# Mutating a helical minibinder against a Cellulophaga YegP family protein

How do you grip a surface covered in lysines? That was the problem posed by this site on a YegP family protein from Cellulophaga, a patch of strands and loops where lysines surround a tyrosine and a few small polar residues. Lysine carries its positive charge on a long, flexible hydrocarbon chain, so a binder can pair with the tip or lie against the stem, competing with water as it does.

Target sequence (possibly one domain of the protein): MIKFQIKQGHTYSFKLKSDKGYTLLKSVNFESKEELNQIANNLNNILQERARFERKTNHNGDFTFSLKDENGKILGNSKKYSSEAGMENGIKNLKKTIDFNDYNNTL

Starting binder, 90 residues: HPPQQISEAEKARLLAEVQAEKAELKAYFQQRMAQQGLSEEDKKQIVFMKDYYQDVYDILIKRIEAGESPQLTPEEQAILAEYQREKAQQ

Computed backbone of the complex, before any changes:
């Protein structure tokens, strides 16, 4: 499920939620609504490519992932996970949400 | 599990309890944000985790407002248990 937010001060963002309603990814801020809409319309294609997910650990040993476009630009960041298996399950749930086509018509 | 219809008085009591839990969540994460030595990534994760736990309370509020069972699902219980463990480690 895709949820769009318009912040005061001329930026746009989106969230990707699981099919249970919990936020799995928060986008970066975009300067234009047109850029956000282009990303949103292409999300299914972006999420099918393994190379779009950058997996990492932070200084506390938590696992996170970032979603990237074809040029390596970060589109959004995940919550922290306490295990690699938890993070991989989060990626799976994110792909499952898009496979349900929940992102259409939320604009 | 048969659907339960709750009285308006019980609904009001349950909503007040969940709103109190949300306020405690907000206060805890405000306290976390005030800690020294936080990186910008730490701050973003603190806000993200607050929103993640708050989503459970918001779903429960909607369920109670609809007159449905206030019982947490196993997934909701697990998420809130994670939150309680994080709090206990402070």
């Amino acid at each position: 499920m895709i949820k769009f937010q318009i912040k005061q001060g001329h930026t746009y963002s989106f969230k990707l939620k699981s099919d249970k309603g919990y936020t799995l990814l928060k986008s970066v801020n975009f300067e234009s609504k047109e850029e956000l809409n282009q990303i949103a319309n292409n999300l299914n294609n972006i999420l099918q490519e393994r190379a779009r997910f950058e997996r990492k650990t932070n200084h506390n040993g938590d696992f996170t992932f970032s979603l990237k476009d074809e040029n390596g630009k970060i589109l959004g960041n995940s919550k922290k996970y306490s295990s690699e298996a938890g993070m991989e399950n989060g990626i799976k749930n994110l792909k499952k949400t898009i496979d349900f086509n929940d992102y259409n018509n939320t604009l | 599990h048969p659907p339960q219809q709750i009285s308006e008085a019980e609904k009001a009591r349950l909503l007040a309890e969940v709103q109190a839990e949300k306020a405690e969540l907000k206060a805890y994460f405000q306290q976390r944000m005030a800690q020294q030595g936080l990186s910008e990534e730490d701050k973003k994760q603190i806000v993200f985790m607050k929103d993640y736990y708050q989503d459970v309370y918001d779903i429960l509020i909607k369920r109670i407002e609809a007159g449905e069972s206030p019982q947490l699902t196993p997934e909701e219980q697990a998420i809130l248990a994670e939150y309680q463990r994080e709090k206990a480690q402070q």

All structures and binding outcomes here were predicted from computer models of the complex, and none was measured.

The starting binder met the target mainly through its second helix, with some help from its third. Each round made one mutation in the best design so far and was judged against that design.

## Round 1: tyrosine 52 to glutamate

As a result of mutating tyrosine 52 to glutamate, much of the predicted affinity was lost. On the binder's second helix, Tyr52 had rested against the target's Tyr22 and Lys79. The variant could not be placed reliably on the target, which suggested that a carboxylate was a poor substitute for the broad ring, even beside a lysine. Tyr52 stayed.

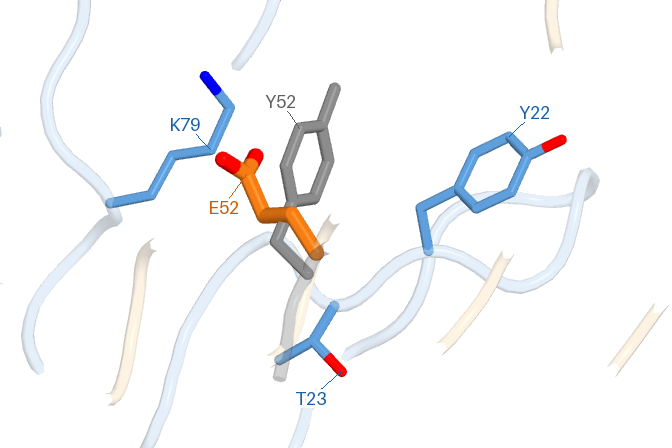
Tyrosine 52 (gray) to glutamate (orange), overlaid on the earlier design's pose, with target Tyr22, Thr23 and Lys79 in blue. These views use one predicted model apiece and draw its polar contacts as dashes; a bond that most other predictions lack is treated as absent in the text.

## Round 2: phenylalanine 48 to histidine

With phenylalanine 48 changed to histidine, modelled binding was severely impaired. One helical turn from Tyr52, Phe48 had covered the target from Thr23 through Lys26, along with Ser78 and Lys79. Histidine gave no trustworthy complex and was dropped. Its ring may have been too polar for that spot.

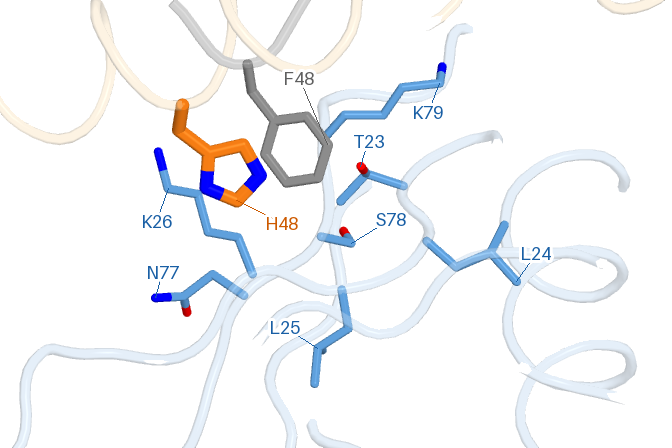
Phenylalanine 48 to histidine, with target Thr23 through Lys26 and Asn77 through Lys79.

## Round 3: valine 47 to aspartate

Mutating valine 47 to aspartate was predicted to improve binding greatly. Val47, on the second helix, had only grazed the target's Lys26, whereas Asp47 formed a salt bridge with it. The binder's Asp51 also gained a bridge to target Lys15, while its Met49 lost contact with target Lys80. The likely benefit was that an underused hydrophobic position now complemented a nearby positive charge. Asp47 was carried forward.

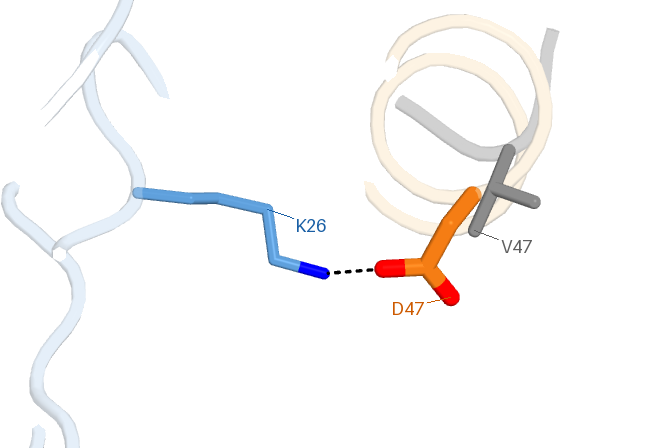
Valine 47 to aspartate, with target Lys26.

## Round 4: tyrosine 52 to arginine

The tyrosine 52 to arginine variant was expected to bind far less strongly. In place of a ring lying against target Tyr22 and Lys79, it put a positive charge close to that lysine. The binder's Gln45 also lost its contact with Lys79 and its hydrogen bonds to the backbone of target Ser78 and Lys80. Repulsion probably compounded the loss of the ring, and the mutation was discarded.

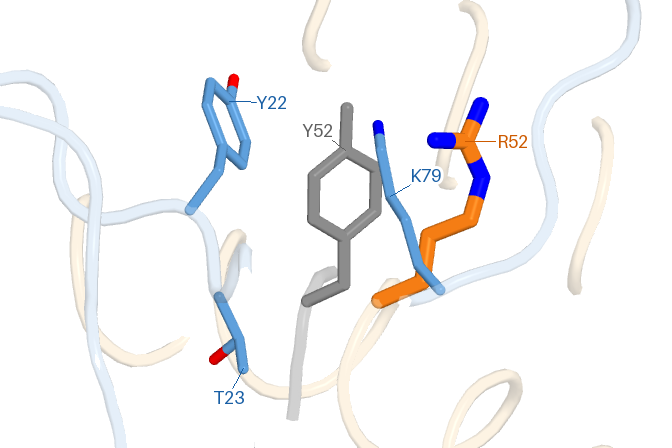
Tyrosine 52 to arginine, with target Tyr22, Thr23 and Lys79.

## Round 5: isoleucine 79 to phenylalanine

The isoleucine 79 to phenylalanine variant was compared with the best design so far, and its computed binding was much worse. The binder's Ile79 had reached from the third helix to the target's Tyr22. With phenylalanine, no dependable arrangement emerged to show why, though a bulkier, flat ring may not have fitted there. Ile79 was retained.

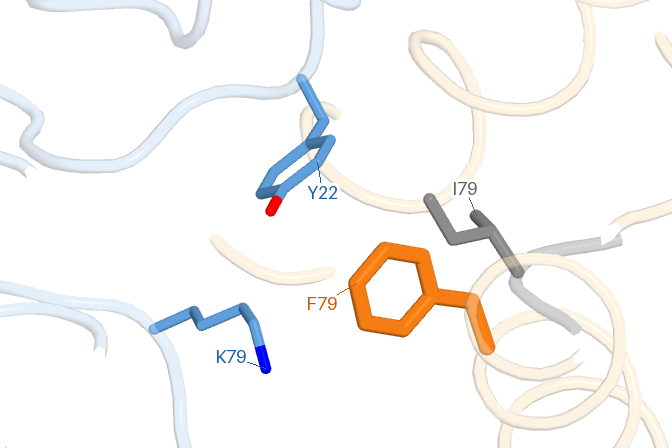
Binder isoleucine 79 to phenylalanine, with target Tyr22 and Lys79.

## Round 6: glutamine 45 to lysine

Changing glutamine 45 to lysine cost a great deal of predicted affinity. From the second helix, Gln45 had hydrogen-bonded to the backbone of target Ser78 and Lys80 while leaning on Lys79 and Lys80. The variant's position on the target was uncertain, but an extra positive charge beside those lysines was a plausible culprit. Gln45 stayed.

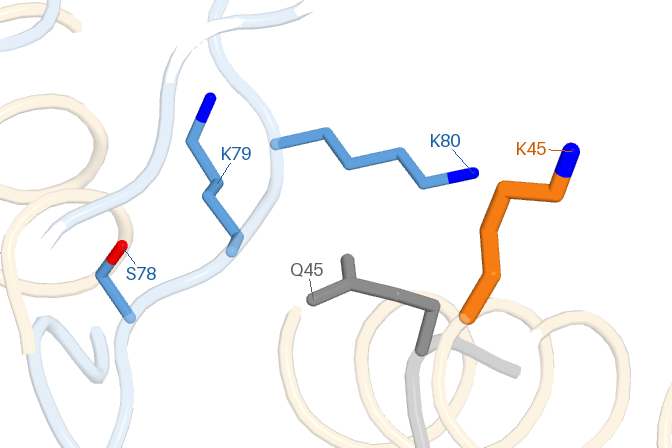
Glutamine 45 to lysine, superimposed on the earlier design's pose, with target Ser78, Lys79 and Lys80.

## Round 7: phenylalanine 48 to valine

With phenylalanine 48 mutated to valine, predicted binding was improved. Val48 gave up the ring's contacts with target Thr23 through Lys26 and Ser78, and sat against Asn77 and Lys79. Elsewhere, the binder's Met49 regained target Lys80, its Glu86 formed a salt bridge with that lysine, and its Asp51 settled against target Thr23. The binder's Gln45 lost its contact with Lys79 and its hydrogen bond to the Lys80 backbone.

A smaller side chain that was still nonpolar may have let the surrounding residues seat better, despite touching less of the target itself. Val48 joined Asp47 in the best design so far.

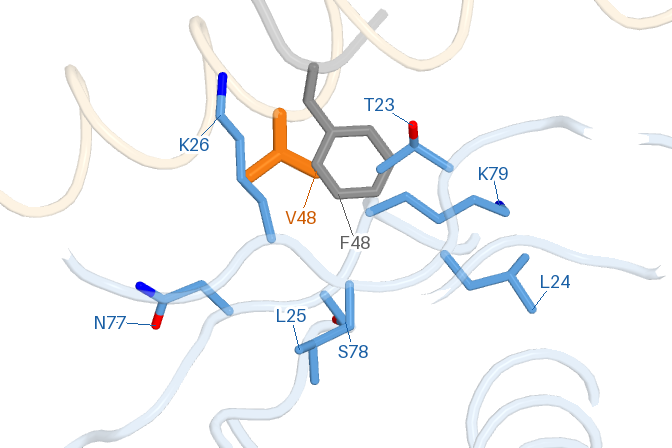
Phenylalanine 48 to valine, with target Thr23 through Lys26 and Asn77 through Lys79.

## Round 8: lysine 44 to aspartate

Mutating lysine 44 to aspartate made little difference to computed binding. Both side chains, on the second helix, merely brushed the target's Asn77. Reversing the charge presumably achieved little because the new acid found no lysine to pair with. The mutation was not kept.

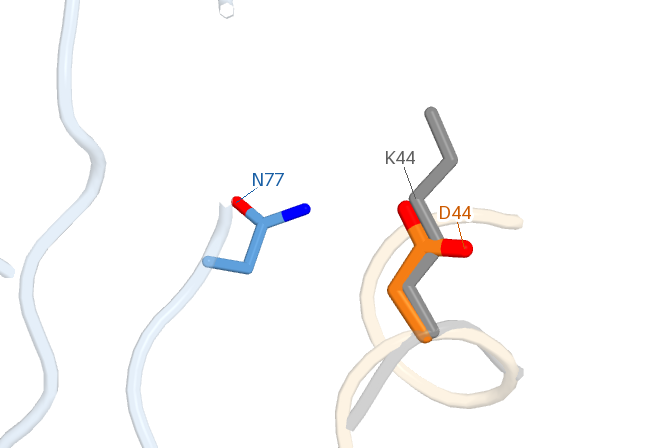
Lysine 44 to aspartate, with target Asn77.

## Round 9: aspartate 55 to glutamate

The aspartate 55 to glutamate variant was predicted to bind much more weakly. On the second helix, Asp55 had formed a salt bridge with target Lys17, touched Tyr22, and hydrogen-bonded to the side chain and backbone of Thr23. Glu55 kept those polar links and added a bridge to target Lys15, but lay against Thr23 instead of Tyr22. The binder's Asp51 lost its own contact with Thr23.

These contacts did not readily explain so large a drop, although the longer side chain may have strained a closely fitted arrangement. Asp55 remained.

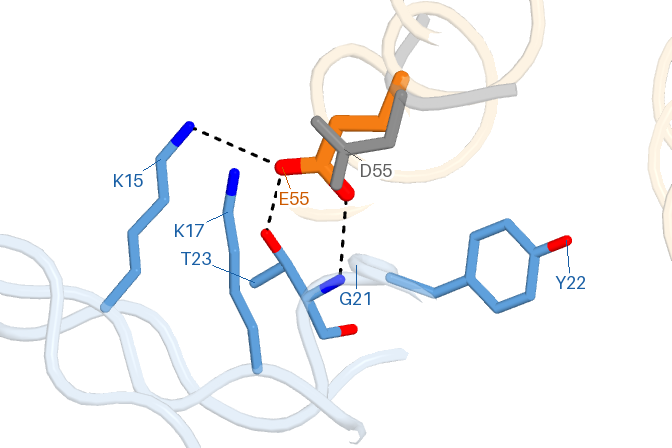
Aspartate 55 to glutamate, with target Lys15, Lys17, Gly21, Tyr22 and Thr23.

## Round 10: glutamate 41 to aspartate

Set against the best design so far, the glutamate 41 to aspartate variant was judged about equal in predicted binding. Glu41, near the start of the second helix, had formed a salt bridge with the target's Lys56, which the shorter aspartate hardly reached. That peripheral bridge apparently contributed little. With nothing gained, Glu41 stayed.

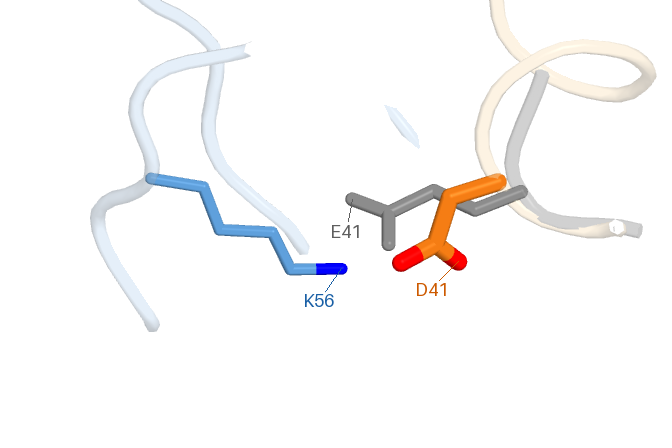
Glutamate 41 to aspartate, with target Lys56.

## Round 11: valine 48 to glycine

As a result of mutating valine 48 to glycine, modelled affinity fell sharply. The side chain that had met target Asn77 and Lys79 was gone, and no convincing complex was found. Shrinking this position seemed useful only while some nonpolar surface remained, and glycine also tends to destabilize helices. Val48 was kept.

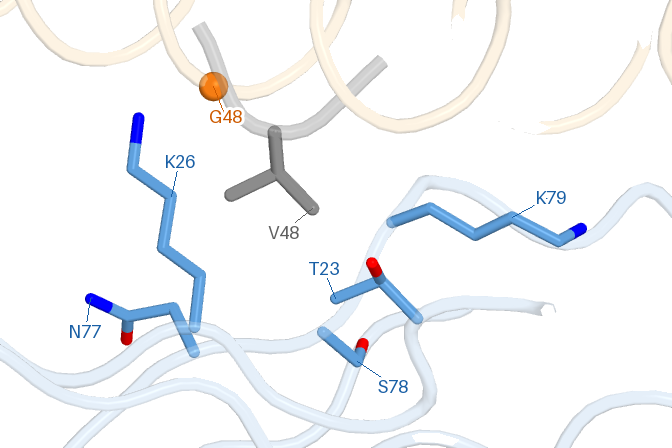
Valine 48 to glycine, with target Thr23, Lys26, Asn77, Ser78 and Lys79.

## Round 12: aspartate 55 to serine

With aspartate 55 changed to serine, predicted binding was badly impaired. The variant had no reliable placement on the target. Serine is short and uncharged, so it could not replace the salt bridge to target Lys17 and probably could not reproduce the hydrogen bonds to Thr23. Together with the glutamate result, this suggested that both charge and length mattered, and Asp55 stayed.

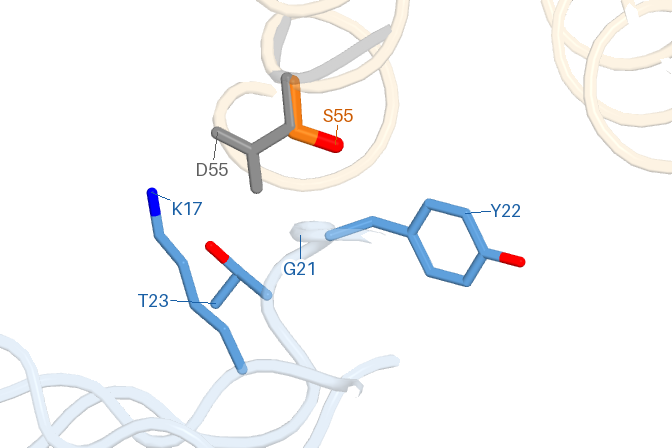
Aspartate 55 to serine, overlaid on the earlier design's pose, with target Lys17, Gly21, Tyr22 and Thr23.

## Round 13: glutamate 75 to aspartate

Mutating glutamate 75 to aspartate was expected to leave binding about the same. On the third helix, Asp75 kept the glutamate's contact with target Tyr22 and added a salt bridge to Lys20. The binder's Gln45 also gained a hydrogen bond to target Asn58 and a contact with Thr64. The additions brought no clear benefit, perhaps because water competes well for exposed polar groups. The mutation was set aside.

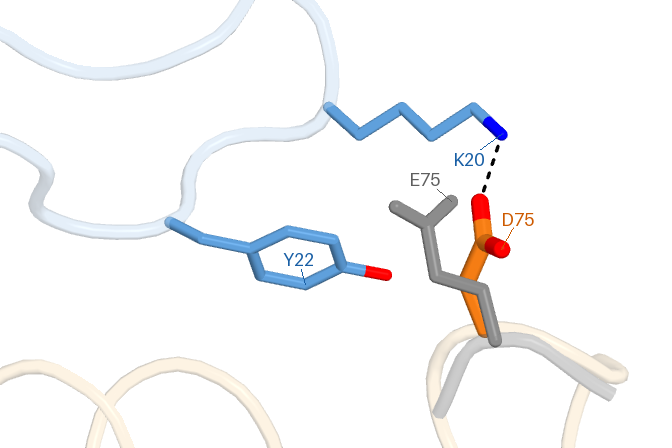
Glutamate 75 to aspartate, with target Lys20 and Tyr22.

## Round 14: isoleucine 59 to serine

The isoleucine 59 to serine variant was predicted to bind less strongly. Late in the second helix, Ile59 had covered target Gly21 and Tyr22, whereas serine made no lasting contact. A new hydrogen bond from the binder's Glu76 to Tyr22 apparently did not repay the lost hydrophobic cover. Ile59 was retained.

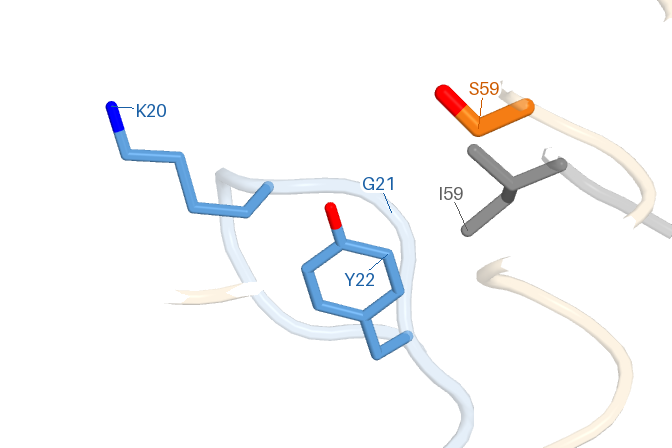
Isoleucine 59 to serine, with target Lys20, Gly21 and Tyr22.

## Round 15: glutamate 75 to isoleucine

When the glutamate 75 to isoleucine variant was weighed against the best design so far, its modelled binding was roughly equivalent. Isoleucine lay against target Tyr22, as glutamate and aspartate had. Charge therefore seemed unimportant at this position, and Glu75 was left in place.

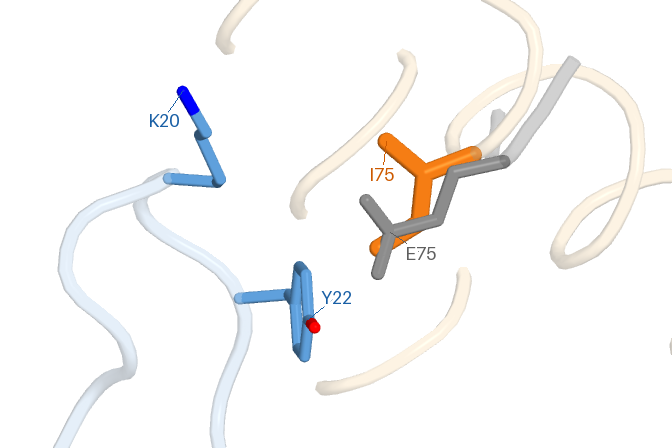
Glutamate 75 to isoleucine, with target Lys20 and Tyr22.

## Round 16: glutamine 45 to tryptophan

On mutating glutamine 45 to tryptophan, predicted affinity was neither clearly gained nor lost. Trp45 traded the hydrogen bond to the backbone of target Ser78 for contacts with Thr64 and Lys80, and the binder's Lys44 came to rest on target Asn77. The new packing may have offset the lost bond. There was evidently room for bulk, which fitted the idea that lysine's earlier problem was its charge. Gln45 stayed.

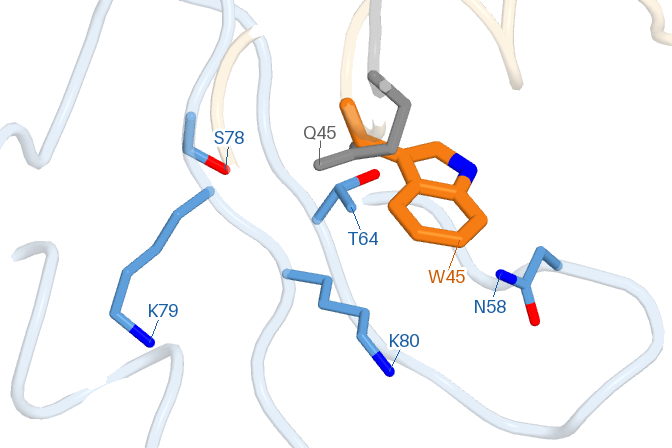
Glutamine 45 to tryptophan, with target Asn58, Thr64, Ser78, Lys79 and Lys80.

## Round 17: tyrosine 52 to glutamate, alongside Asp47 and Val48

With tyrosine 52 mutated to glutamate in this newer background, computed binding was again severely impaired. This time the contacts could be read: Glu52 still touched target Tyr22 and Lys79, and formed a salt bridge with the lysine. The binder's Gln45 gained contact with target Thr64, while its Arg32 came near the like charge of target Lys80. That repulsion may have contributed, but the lost ring was the factor shared by every substitution here. Tyr52 was kept.

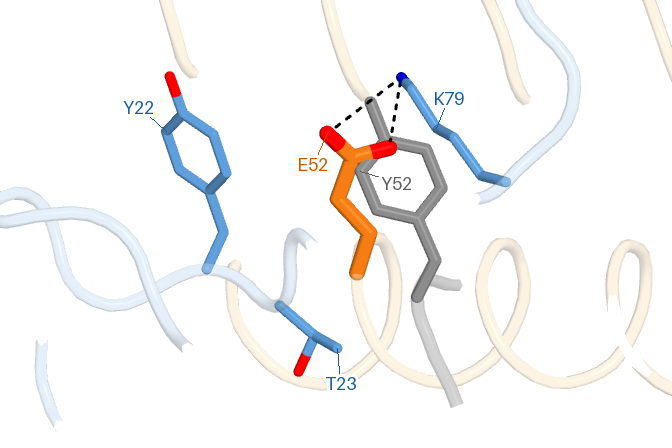
Tyrosine 52 to glutamate, with target Tyr22, Thr23 and Lys79.

## Round 18: glutamate 41 to glutamine

Mutating glutamate 41 to glutamine made no appreciable difference to predicted binding. The neutral amide gave up the salt bridge to target Lys56 and only skimmed that residue and Asn77. As with aspartate, the bridge appeared dispensable. The mutation was not adopted.

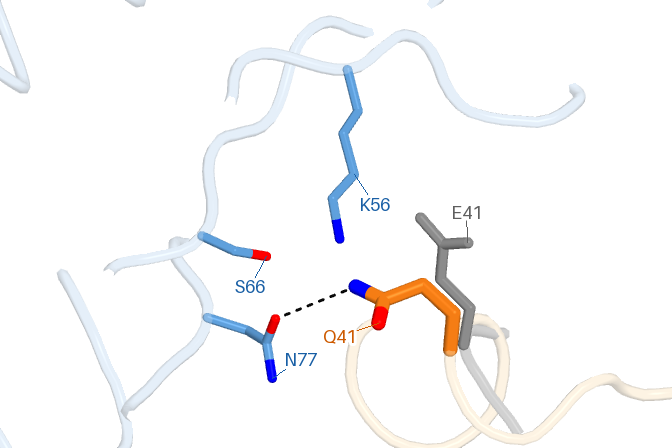
Glutamate 41 to glutamine, with target Lys56, Ser66 and Asn77.

## The resulting design and what the predictions favored

The best design overall combined valine 47 to aspartate with phenylalanine 48 to valine. It was predicted to bind far better than the starting design, and its interface was modelled with confidence.

Final sequence: HPPQQISEAEKARLLAEVQAEKAELKAYFQQRMAQQGLSEEDKKQIDVMKDYYQDVYDILIKRIEAGESPQLTPEEQAILAEYQREKAQQ

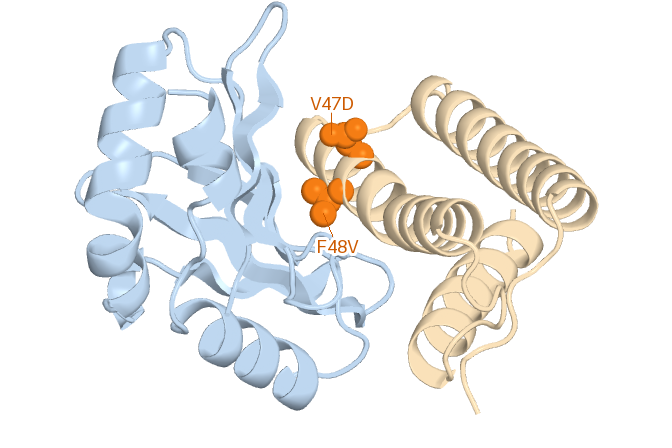
The whole final complex, with the target in pale blue, the binder in pale orange, and the mutated Asp47 and Val48 as orange spheres.

The predictions favored a row of aspartates along the binder's second helix, facing the target's lysines: Asp47 to Lys26, Asp51 to Lys15 and Lys26, and Asp55 to Lys17, with hydrogen bonds to Thr23. Beside them, they favored a compact nonpolar residue at binder position 48, a tyrosine ring at 52 spanning target Tyr22 and Lys79, and isoleucines at 59 and 79 against Tyr22. The binder's Met49, Asp51 and Glu86 also made contacts, but their importance was never tested by mutation.

Binder positions 41, 44 and 75 tolerated the changes tried, and 45 accepted tryptophan. The choices to avoid, according to the models, were positive charge at 45 or 52, histidine or glycine at 48, a longer acid or serine at 55, serine at 59, and phenylalanine at 79. Added negative charge was favored where it reached a lysine from an underused position, and strongly disfavored where it replaced the ring of Tyr52.